A glutamate on a strand of bacterial ketosteroid isomerase, the target here, gives this site a distinctive negative charge. Around it lie a tyrosine on another strand, a helix rich in polar side chains and a loop carrying two lysines.

Target sequence: MSLARFAFTTALALASAAAGAAPSNAELKQQVADTERAFAATMQQRDLAAFSTFLSDETVFYSGPVPLRGKEQVTAFWKKFYEGREAPFSWEPDQVDVIDSGTLAHSSGPVYDPKGKLIARFNSVWRQEAPGKWRIVFDKGQDVCDCKK

The starting binder is an antibody Fv: VH: EVQLQESGPSLVKPSQTLSLTCSVTGDSITNYEWSWIRKFPGNKLEYMGYIYSTGSTYYHPSLKSRISITRDTSKNQYYLQLNSVTTEDTATYYCASRMGRVWGAGTTVTVSS VL: DIVLTQSPATLSVTPGDSVSLSCRASQSVGVILHWYQQKSHESPRLLIKYAKVLLSGIPSRFSGSGSGTDFTLSINSVETEDFGMYFCQQRQGNPLTFGGGTKLEIK

Folding the sequences together gives this model.
């Protein structure tokens, strides 16, 4: 029986592990911003397979007339945006917030047309499914100007 | 078609404030996000900072204590202020859309006594 | 800061030659790496976005490749209008950074 590893870690190793184990909120914000940028890059690269890897199994997207639920529905609907050489839009995050537990994050930012004109804002909710591994659980856009329409 | 034009002094004395204007034509300034970029002697490029659609800003950490980027939507212009300049701020200054699609012609600013 | 190192610093060629320009990042930028051209007395022009996507109006003799830390800009059969400076830029992380540039010049 290998008792040295359990006795070795009881008092002192726990204190050391706790002191250095968890990323700060600022570090988590950076992880989510980087993940959102990588997610947006799949559109520019025309890579639908990569797009789907950012989705939670239980993701909900408000892209169509009714909510799209799960990877299969979302990927099937978004396939049309990945067809052709030119991406129909681009986006990047300008705001990221992570809740104190580190389990959920909200990101938002501008959506641009192919000429770089601002046309909408995106809003995404990410869940940390493993350390450093974020997947989208909600996605919803908002038009840039909804004044008197 | 969106076009950008820098304007401002070509000579600024050390310790003074450099103030530049970017005039935007062809579309509303609110439809894009904007940056200031400079090219030093020796061809090094630096992103100084940018202004997001929300009006919030990001500044290069080395400049954060002395830079300000603002916009005036009624004039369709955005601005750079760089305080306490030294000879090391001598560069060609460009305004550009944040995505890098549209650039001004650039304006050369010399910081000298 | 993410440092981008371009090589070679200068590349002397004859029109008609094919060339490759290197950009290496100090840490992974995924594919969020862009290429600019700047001719003498002109402003920079975006050529390639996201490592490999040519912008509209850029000649097909230009192409890009790479991911992570190693990226290449290729020009197949250099033309006289192609001489000038080439810069890579990353937008993966703030501050946004440029490489030191490669000067493409006539031999």

Every structure and binding outcome here is computed, and only experiments could confirm them. Numbering runs sequentially along each chain and follows no antibody scheme. Each round mutates the parent, meaning the best design so far, and is compared with it.

## Round 1: heavy-chain 27

Heavy-chain D27->Y, in CDR-H1, scores far below the parent. The aspartate forms a salt bridge with K117 in the target's lysine-bearing loop. With tyrosine there, the model cannot place the antibody reliably, so there are no new contacts to read. Trading a small acid for a bulky neutral ring plausibly removes a charge pairing that holds CDR-H1 in place. D27 stays.

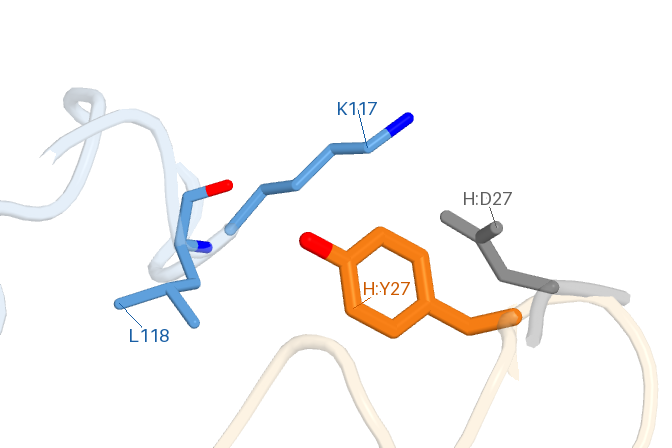
Heavy-chain D27->Y near target K117 and L118, with the variant laid onto the parent's pose, the old side chain in gray, the new one in orange and target residues in blue. The close-ups each come from a single predicted structure, whose polar contacts are dashed; a bond that most other predictions lack is treated as absent in the text.

## Round 2: heavy-chain 99

With heavy-chain M99->R, in CDR-H3, the design scores about level with the parent. Methionine rests against target E92 and Y112. Arginine keeps the Y112 contact, forms a salt bridge with E92 and hydrogen-bonds to target S90. Meanwhile, heavy-chain E33 shifts its packing from target P110 to Y112.

The added polar contacts bring no clear gain, perhaps because stripping water from charged groups offsets their attraction. The mutation is not kept.

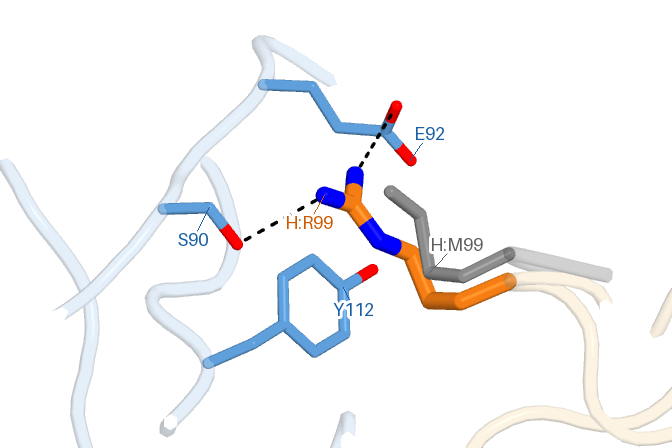
Heavy-chain M99->R with target S90, E92 and Y112.

## Round 3: heavy-chain 32

Heavy-chain Y32->G makes the antibody far less likely to bind, by the model. This CDR-H1 tyrosine lies against target G116 and K117, whereas glycine only grazes target Y112.

The losses spread to its neighbours. Heavy-chain D27 loses its salt bridge to K117, and heavy-chain N31 loses both its packing on K117 and its backbone hydrogen bond with target L118. A new contact between heavy-chain R98 and Y112 does not compensate. The ring appears to brace CDR-H1 against the target loop, and the parent keeps it.

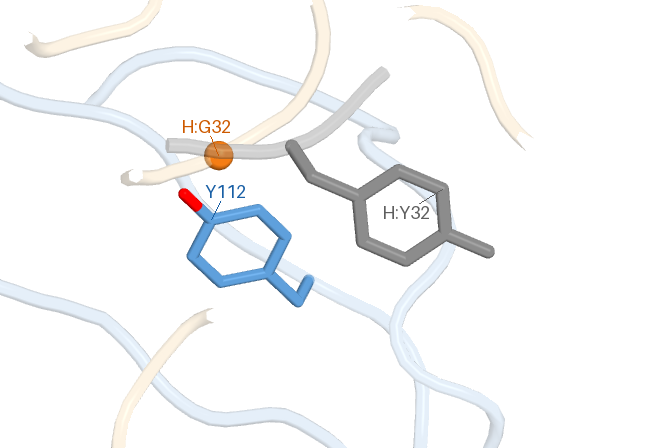
Heavy-chain Y32->G near target Y112, with the parent laid onto the new pose.

## Round 4: light-chain 50 and 53

Together, light-chain Y50->L and V53->L score far below the parent. Both sit in CDR-L2, facing the target helix. Y50 packs against target A41 and Q44 and hydrogen-bonds through its backbone to Q45, while V53 only brushes Q44.

The variant has no dependable predicted pose. Leucine may be a poor substitute for the flat ring, but this round cannot separate the two mutations. Both are dropped.

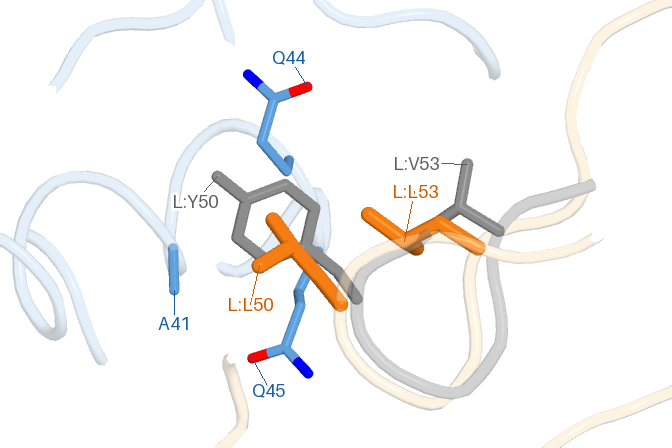
Light-chain Y50->L and V53->L with target A41, Q44 and Q45.

## Round 5: light-chain 50

Light-chain Y50->R, on its own, lands far below the parent. The tyrosine's packing on target A41 and Q44 is given up, and the model settles on no convincing complex. A flexible, charged side chain probably suits this patch of helix less well than an aromatic face does. The parent is unchanged.

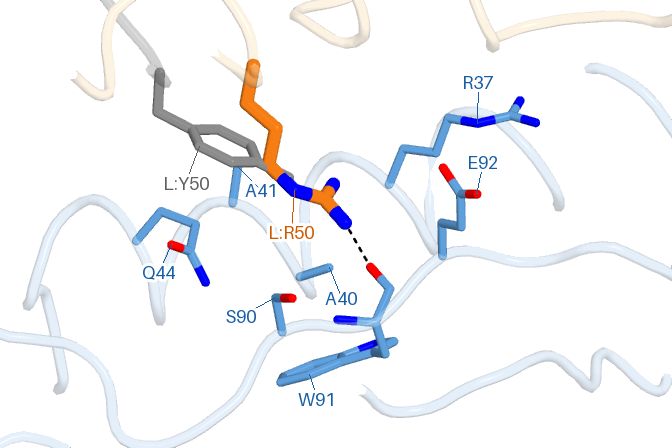
Light-chain Y50->R among target R37, A40, A41, Q44, S90, W91 and E92.

## Round 6: light-chain 53

After light-chain V53->D, the model rates binding as far less likely. Valine makes only marginal contact with target Q44, and the variant cannot be placed with confidence, so the contacts do not explain so large a drop. One possibility is that a charge is costly in a partly sheltered spot, or that it disturbs CDR-L2. Valine is retained.

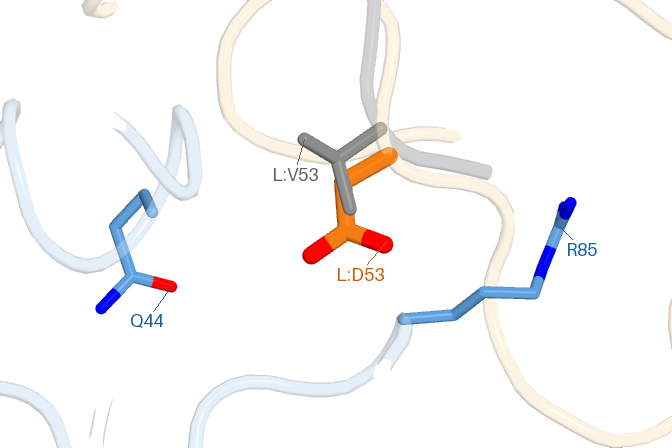
Light-chain V53->D with target Q44 and R85.

## Round 7: light-chain 91

Light-chain R91->N, in CDR-L3, scores below the parent. Arginine forms a salt bridge with target E92, while the shorter, neutral asparagine hardly reaches E92 or target R37. Heavy-chain E33 gains packing on target Y112, but the lost charge pairing seems to matter more. R91 stays.

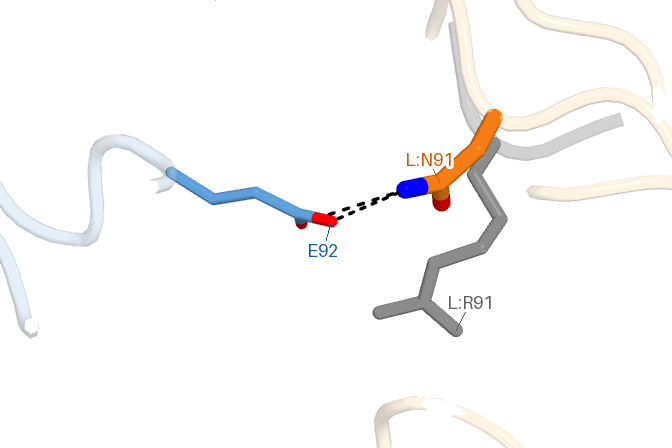
Light-chain R91->N beside target E92.

## Round 8: light-chain 32

Light-chain I32->W, in CDR-L1, scores above the parent. Isoleucine packs only against target R37. Tryptophan keeps that contact, extends to target A40 and E92, and hydrogen-bonds to the backbone of R37. Its broad ring, which carries an NH donor, seems well suited to spanning helix and strand.

Some contacts disappear: heavy-chain E33 with target P110, light-chain V31 with target Q45, and the hydrogen bond from light-chain K49 to target Q44. Even so, this variant becomes the parent.

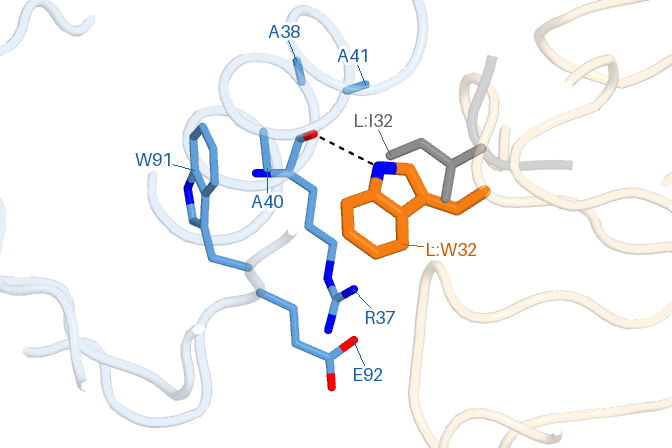
Light-chain I32->W among target R37, A38, A40, A41, W91 and E92.

## Round 9: heavy-chain 27 and light-chain 50

Combining heavy-chain D27->W with light-chain Y50->H leaves the design less likely to bind, by the model. Tryptophan gives up the salt bridge to target K117 and merely skims target K115. Histidine still packs against target Q44 and adds a hydrogen bond to it, but the backbone bond to target Q45 is gone.

Elsewhere, light-chain V31 gains contact with target A41 and Q45, and light-chain W32 trades target E92 for A41. Light-chain Q92 loses its hydrogen bond to target D34, and heavy-chain E33 no longer sits near the like charge of target D94. The missing salt bridge is a plausible cause, in line with round 1, though neither mutation is isolated. Neither is carried forward.

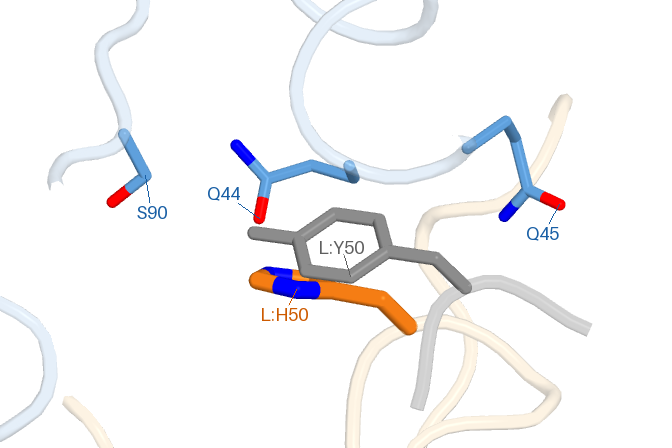
Light-chain Y50->H with target Q44, Q45 and S90.

## Round 10: heavy-chain 98

The heavy-chain R98->G variant scores below the parent. This CDR-H3 arginine pairs with target E92, whereas glycine holds no lasting contact with the target. Light-chain W32 also loses its packing on target A40. As in round 7, removing a positive partner of E92 appears costly, and glycine may loosen the loop as well. R98 is kept.

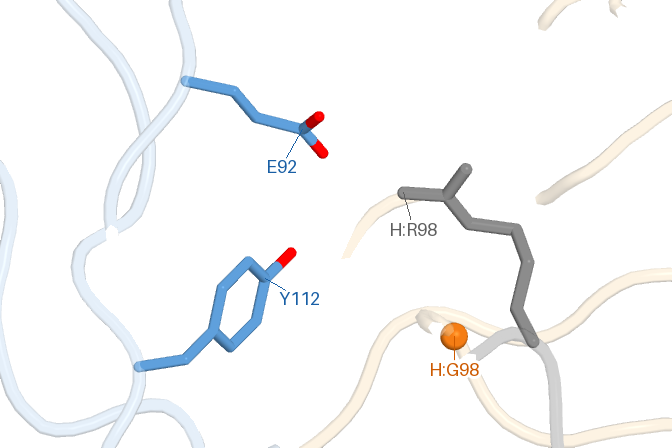
Heavy-chain R98->G with target E92 and Y112.

## Round 11: heavy-chain 99 and light-chain 92

Heavy-chain M99->R plus light-chain Q92->R makes binding more likely, by the model. In this parent, methionine touches only target Y112, and arginine adds a hydrogen bond to target S90 and a salt bridge with target E92. In CDR-L3, the other arginine replaces glutamine's hydrogen bond to target D34 with a salt bridge, packs against target Q30 and keeps the backbone bond to target R37.

Heavy-chain E33 is no longer close to target D94, which may ease repulsion. Light-chain W32 loses contact with target A40, and light-chain K52 loses a hydrogen bond to target Q45.

Since M99->R alone makes little difference in round 2, Q92->R may contribute more. However, the parent has changed since then, and Q92->R is not tested alone. Both mutations enter the new parent.

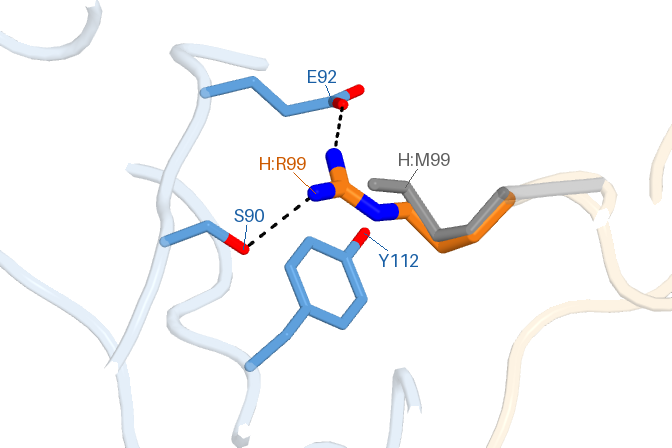
Heavy-chain M99->R beside target S90, E92 and Y112.

## Round 12: heavy-chain 101

Heavy-chain R101->Y, in CDR-H3, lifts the design above the parent. Arginine hydrogen-bonds to the backbone of target P114, while tyrosine lies against target K115 and G116. A ring can approach the backbone closely at a glycine, and removing a positive charge near the loop's lysines may also help. The tyrosine is carried forward.

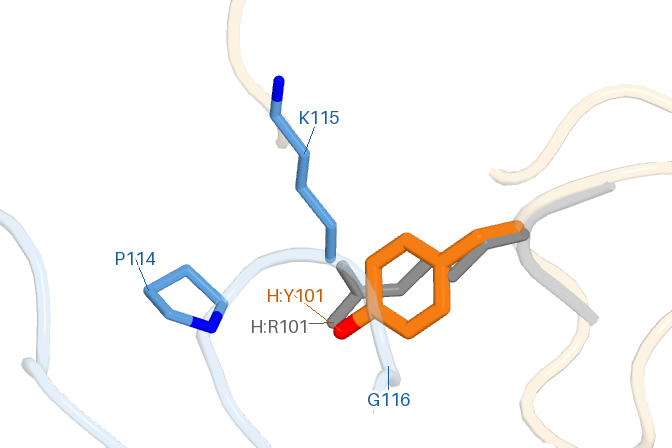
Heavy-chain R101->Y with target P114, K115 and G116.

## Round 13: heavy-chain 53 and light-chain 50

Heavy-chain S53->L paired with light-chain Y50->N scores far below the parent. The CDR-H2 serine has only a glancing contact with target L118, and the tyrosine rests on target Q44. No reliable pose emerges for the variant. Losing the ring fits the earlier results at light-chain 50, but crowding by leucine cannot be excluded. The parent stands.

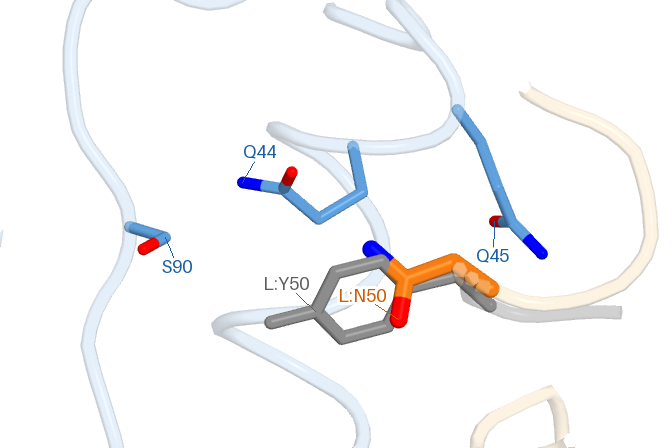
Light-chain Y50->N with target Q44, Q45 and S90.

## Round 14: light-chain 50 and 53

With light-chain Y50->R and V53->F, the antibody is far less likely to bind, by the model. Both original residues pack against target Q44 in this parent, and the variant's placement is too uncertain to interpret. Y50->R alone causes a large drop in round 5, so it may suffice here, leaving the effect of phenylalanine unknown. Both mutations are discarded.

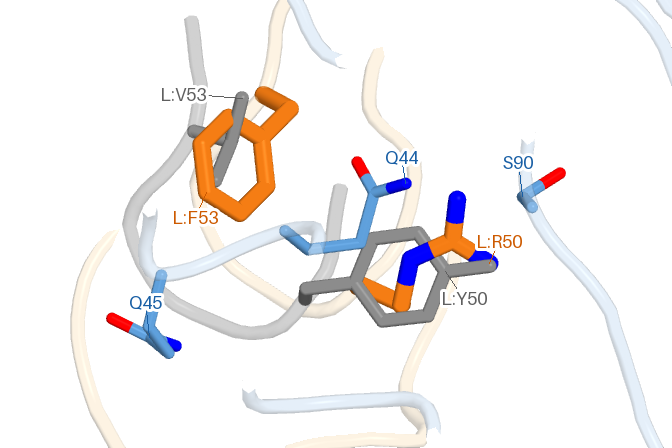
Light-chain Y50->R and V53->F with target Q44, Q45 and S90.

## The final design and what the target wants

The best design is the one from round 12, which scores far above the start. It carries heavy-chain M99->R and R101->Y with light-chain I32->W and Q92->R.

Final sequence: VH: EVQLQESGPSLVKPSQTLSLTCSVTGDSITNYEWSWIRKFPGNKLEYMGYIYSTGSTYYHPSLKSRISITRDTSKNQYYLQLNSVTTEDTATYYCASRRGYVWGAGTTVTVSS VL: DIVLTQSPATLSVTPGDSVSLSCRASQSVGVWLHWYQQKSHESPRLLIKYAKVLLSGIPSRFSGSGSGTDFTLSINSVETEDFGMYFCQQRRGNPLTFGGGTKLEIK

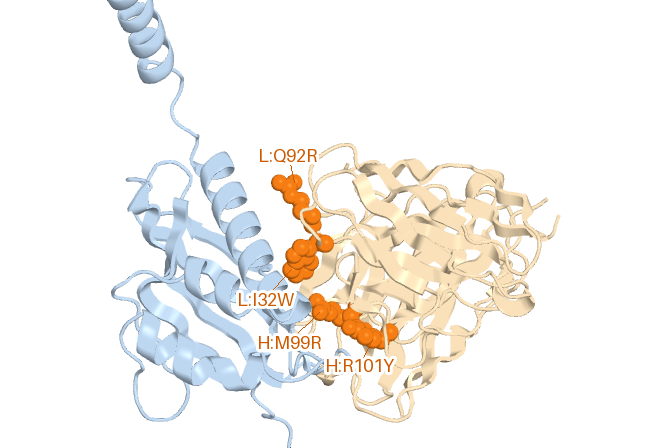
The whole final complex, with the target in pale blue, the binder in pale orange and the side chains that differ from the start as orange spheres.

Along the target loop from K115 to L118, the predictions favor an acid and aromatic rings. Heavy-chain D27 pairs with target K117, heavy-chain Y32 and Y101 lie against the stretch around target G116, and heavy-chain N31 bonds backbone to backbone with target L118.

For the target's acids, they favor long, positive side chains. Heavy-chain R98 and R99 meet target E92, although R99 shows no gain alone, and light-chain R92 meets target D34. Arginine is also preferred to asparagine at light-chain 91, though in the final complex its contact is a backbone hydrogen bond to target R37.

Against the helix, they favor large aromatics: tryptophan at light-chain 32 on target R37, and tyrosine at light-chain 50 on target Q44, with light-chain V53 alongside.

The predictions argue against glycine at heavy-chain 32 or 98, a bulky neutral ring at heavy-chain 27 and aspartate at light-chain 53. Every variant that replaces light-chain Y50 also scores lower, though only arginine is tested there alone.